Designing a minibinder against adenylate kinase

The target was adenylate kinase from the Bacteroidota/Chlorobiota group.

Target sequence: MNVILFGSPGVGKGTQAAILSERLSIPHISTGAIFRESVDAGQELGLKAKEYMESGLLVPDEITTAIALQKLAAPECAKGFILDGYPRNTAQAEALGAALEARDCRIDHVIYLVAPPEELTARMLKRGRGDDSEVVIKKRFEVYERETAPVLDYYRKRGLTREIDGIGEIQEVNDRIFGALNTAAAGSNGKVA

Starting binder: QRNYSPEDFREFRRFFRRTYRRYLGSDFFELMDEVLSLGSEEAVEFIDRLFLNAYYFDDAFDD

All structures and binding outcomes here are computed predictions, with no experimental measurements behind them.

1. Tyr56Gln and Ala60Gly, in the binder's C-terminal loop, presumably made it superior to the starting design. Tyr56 had only rested against target Arg88. Glutamine kept that contact, added Thr64, and hydrogen-bonded to Thr31, Gly85 and Gln92, suggesting that a flexible amide suited this polar pocket. Ala60 had grazed target Arg36, whereas the glycine backbone bonded to Arg140. Either replacement could have helped, and this variant became the current lead.

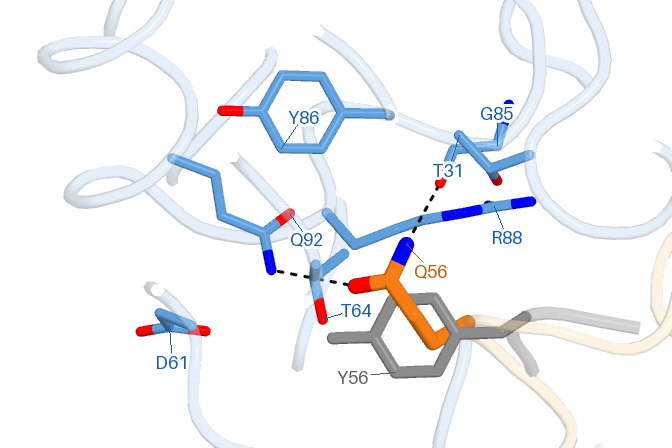
Tyr56Gln near target Thr31, Thr64, Gly85, Arg88 and Gln92, with the old side chain gray, the new one orange and target residues blue. Each close-up shows one of several predicted models, with close polar atoms joined by dashes; the text goes by what most predictions agree on, which may be fewer bonds.

2. The binder bearing Tyr4Val and Asp63Val was predicted to underperform the current lead. Near the N-terminus, valine seemed too short to reach target Val135 as tyrosine had. At the C-terminus, Val63 kept a backbone hydrogen bond to target Gly10 but lost the one to Arg140.

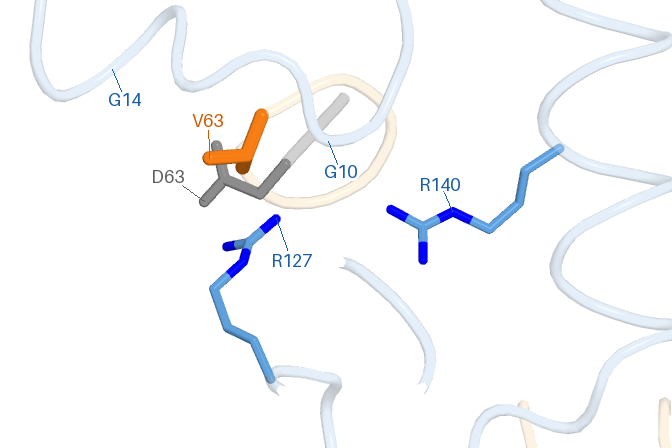
Asp63Val near target Gly10, Arg127 and Arg140.

3. Glu11Asp and Tyr20Phe, both in helix 1, were likely neutral for binding. The shorter acid still touched target Ser133 and Val135 and added a hydrogen bond to the serine. Phenylalanine met target Met53 as tyrosine had, so the hydroxyl appeared dispensable. The current lead stayed.

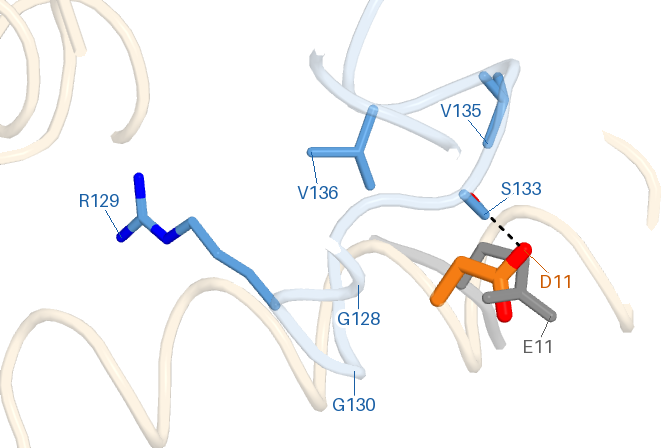
Glu11Asp near target Ser133 and Val135.

4. With Arg2Glu and Phe51Met, affinity was expected to rise. Neither residue at position 2 held a steady target contact. In helix 3, methionine gave up the ring's contact with target Val136 but still lay against Lys139, Arg140 and Val143, while binder Asp48 and Leu52 gained packing. A pliable hydrophobic chain may have fitted better here, though the charge reversal could also have contributed. This variant became the current lead.

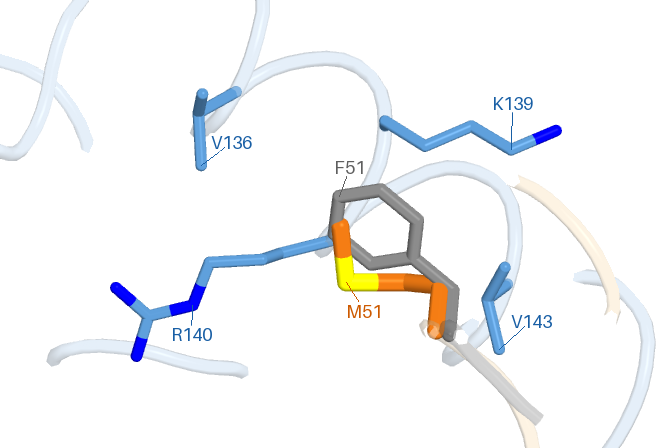
Phe51Met among target Val136, Lys139, Arg140 and Val143.

5. Under Met51Asp and Phe57Val, predicted affinity fell sharply, and the binder could no longer be placed reliably. Met51 had covered a largely nonpolar surface, where burying a short carboxylate would probably be costly despite the basic neighbours. In the loop, Phe57 had spanned target Phe35, Met53, Val59 and Thr64, a patch valine could hardly fill. Without a dependable model, both explanations remained inferences.

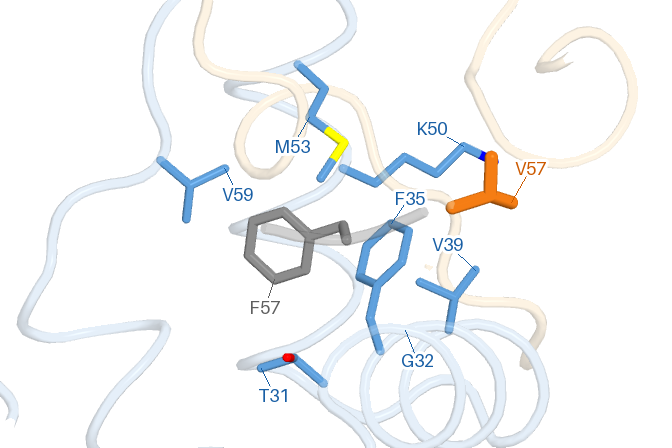
Phe57Val laid onto the earlier design's pose, near target Phe35, Met53 and Val59.

6. The variant with Phe28Leu and Gly60Trp likely bound more loosely than the current lead. Leucine in helix 2 preserved the packing against target Glu54. Gly60 had only brushed target Arg140, and tryptophan found no lasting partner. Binder Leu31, Phe46 and Gln56 each lost a contact, perhaps because the fit shifted more widely.

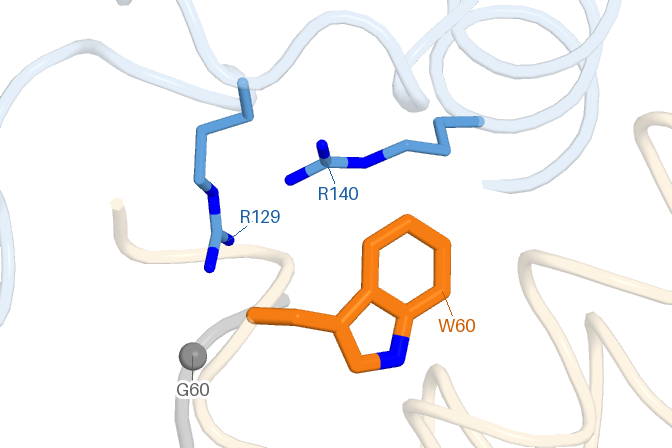
Gly60Trp near target Arg129 and Arg140.

7. Phe12Leu and Phe61Tyr presumably left the binder inferior to the current lead. In helix 1, leucine retained target Val135 and Val136 but no longer reached Lys139. In the loop, tyrosine kept the ring's contacts with target Arg140 and added a hydrogen bond to its backbone. That bond apparently did not offset the losses, which included binder Leu31 against target Ser55.

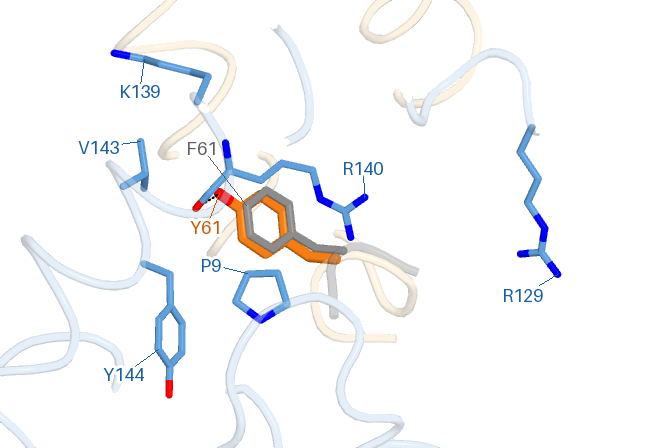
Phe61Tyr near target Lys139, Arg140 and Val143.

8. The binder carrying Tyr55Glu and Asp62Leu was modelled as performing like the current lead. At the end of helix 3, Tyr55 had packed against target Arg88, Val143, Tyr144 and Glu147 and bonded to Thr148. Glutamate exchanged these for a salt bridge with Arg140. Leu62 left target Gly10 and the Lys13 salt bridge, escaped the like charge of Asp84, and settled by Arg127 and Arg140. Gains and losses seemed to balance, and neither replacement was kept.

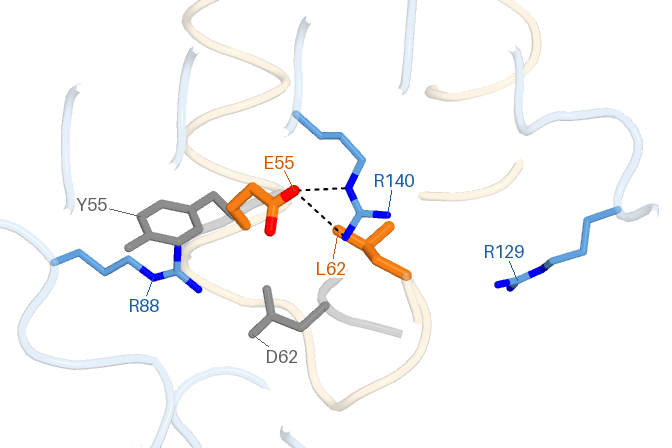
Asp62Leu and Tyr55Glu near target Arg88, Arg129 and Arg140, with the old binder laid onto the new pose.

9. Arg22Leu and Arg49Ala were likely detrimental to binding. Leu22, in helix 1, removed both a repulsion and a packing contact with target Arg36. In helix 3, Arg49 had hydrogen-bonded to the backbone of target Gly56 and lain along Leu58. Alanine scarcely reached either, which plausibly accounted for the decline.

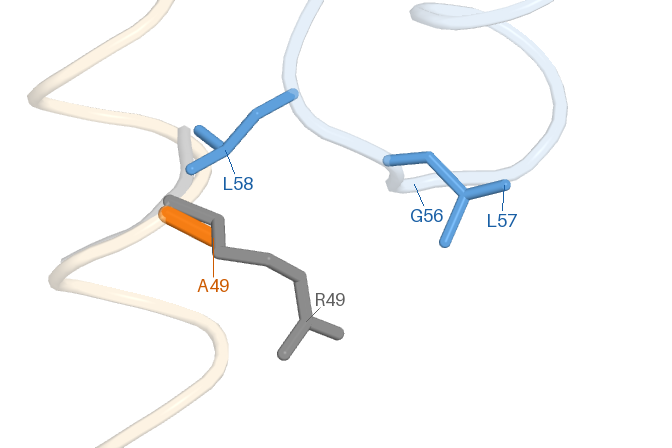
Arg49Ala beside target Gly56, Leu57 and Leu58.

10. With Asp8Ile and Arg14Asn in helix 1, affinity was expected to drop. Isoleucine touched target Val135 just as aspartate had, gaining no new partner. Asparagine lost the arginine's contact with target Asp131, probably for want of length and positive charge. Binder Tyr4 also came away from Val135.

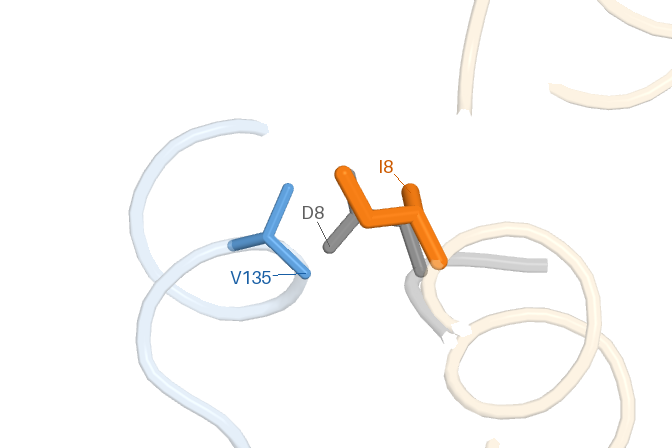
Asp8Ile beside target Val135.

11. Under Met51Phe and Gly60Ala, computed affinity went down. Both restored starting residues. Phenylalanine regained target Val136 but lost Val143, and binder Phe12 lost target Lys139. Alanine made a backbone hydrogen bond to target Arg140, so its own contacts did not explain the decline. The result agreed with variants 1 and 4 without separating the two positions.

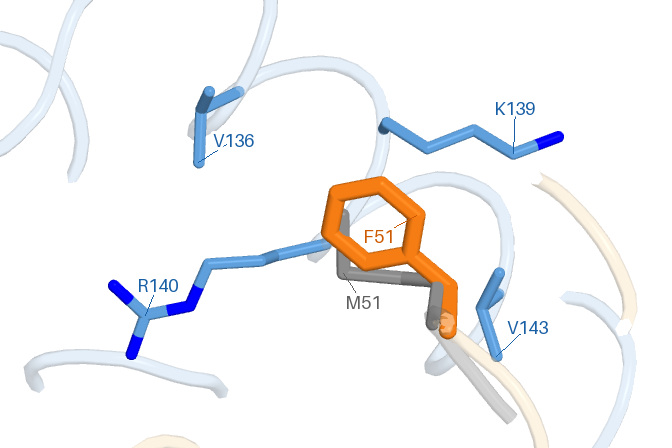
Met51Phe among target Val136, Lys139, Arg140 and Val143.

12. The variant with Arg22Phe and Asp48Glu likely bound on par with the current lead, which was retained. In helix 3, glutamate preserved both salt bridges, to target Lys139 and Arg146, suggesting that charge mattered more than length. Phe22 lost the contact with target Arg36, as leucine had, strengthening the suspicion that Arg49Ala was the costly replacement in variant 9.

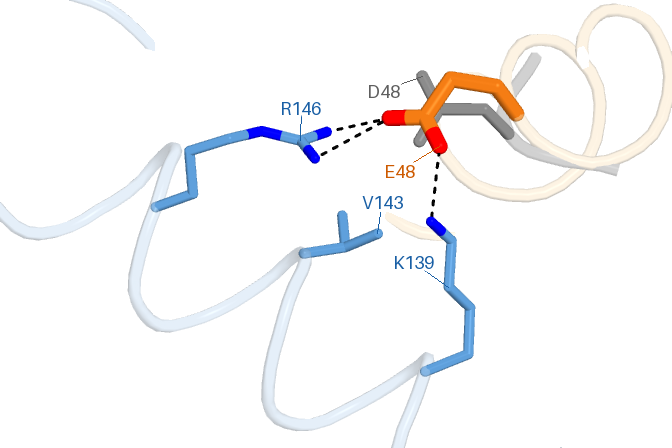
Asp48Glu near target Lys139, Val143 and Arg146.

13. Glu11Leu and Arg14Lys presumably left the binder level with the current lead and were not adopted. Leucine touched target Ser133 and Val135 as both acids had, so position 11 seemed not to need a charge. Lysine, long and positive like arginine, maintained the contact with target Asp131.

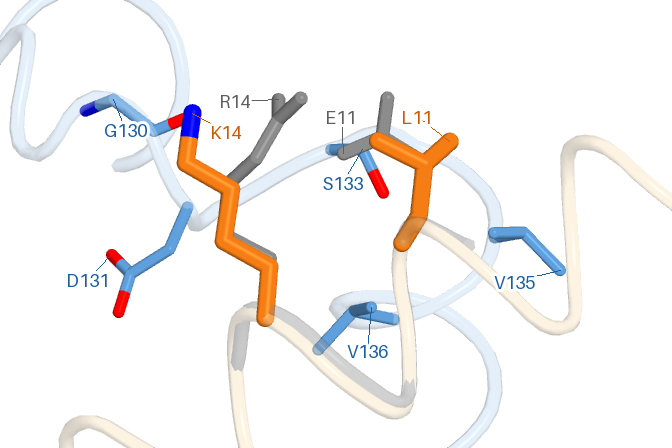
Glu11Leu and Arg14Lys near target Asp131, Ser133 and Val135.

14. The binder bearing Phe46Pro and Leu52Asn, both in helix 3, was predicted to fall short of the current lead. Proline lost the ring's contact with target Gly56 and may have strained the helix. Asn52 still lay against target Leu58, Val143 and Glu147, and traded a backbone bond to Arg88 for a hydrogen bond to Glu147. An amide was probably a poorer match than leucine for the two hydrophobic neighbours.

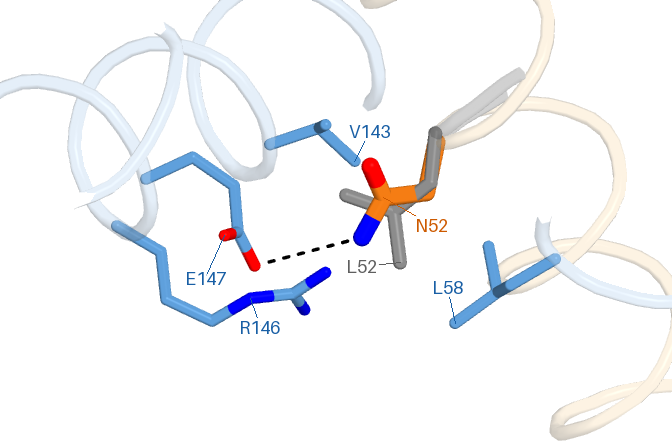
Leu52Asn among target Leu58, Val143 and Glu147.

15. Phe15Glu and Tyr55Ala were likely harmful to binding. In helix 1, Phe15 had packed against target Val136 and Arg140. Glutamate kept Val136 and formed a salt bridge with Arg140, but sat close to the like-charged Asp132. Ala55 retained only the backbone bond to target Arg88 and, unlike Glu55 earlier, offered nothing for the tyrosine's lost packing.

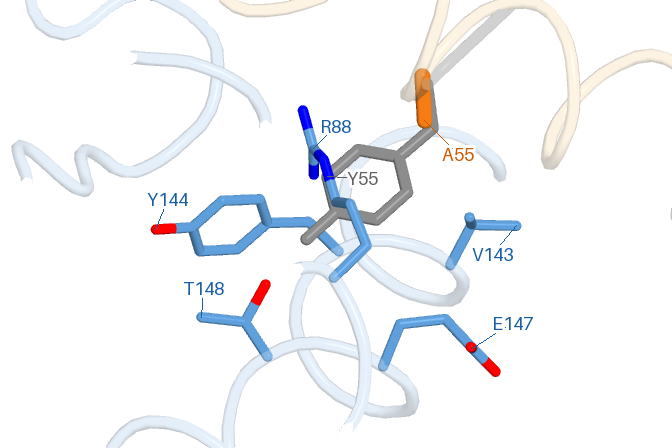
Tyr55Ala near target Arg88, Val143, Tyr144, Glu147 and Thr148.

The best design was variant 4, carrying Arg2Glu, Phe51Met, Tyr56Gln and Ala60Gly. It was predicted to bind far better than the starting design, with a confidently modelled interface.

Final binder: QENYSPEDFREFRRFFRRTYRRYLGSDFFELMDEVLSLGSEEAVEFIDRLMLNAYQFDDGFDD

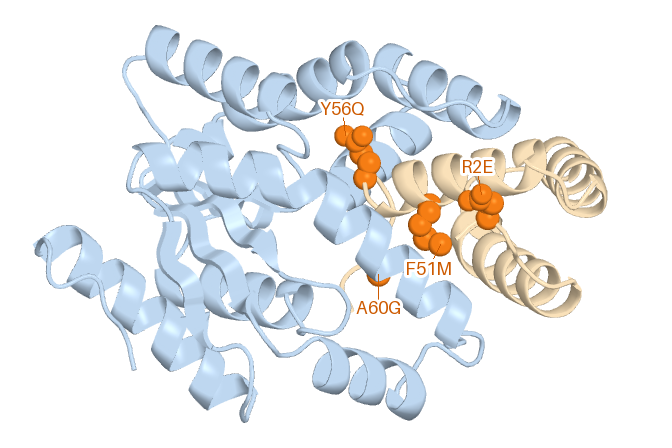
The final complex, with the target pale blue, the binder pale orange and side chains that differ from the start as orange spheres.

Since replacements always came in pairs, individual preferences remained inferences. The predictions favored a binder anchored through helix 3 and the following loop. That meant methionine at 51 and leucine at 52 around target Val143, a large hydrophobic residue at 57 against target Phe35 and Met53, glutamine at 56 in the polar pocket by target Arg88, and glycine at 60. They also favored an acid at 48 for target Lys139 and Arg146, arginine at 49 for the target Gly56 backbone, and a side chain at 55 long enough to pack or form a salt bridge. In helix 1, they favored aromatic rings at 12 and 15 over target Val136 and a long basic residue at 14 for target Asp131, while position 11 was permissive. They argued against shrinking these packing residues, putting charge or polarity at 51 or 52, adding bulk at 60, or introducing proline into helix 3.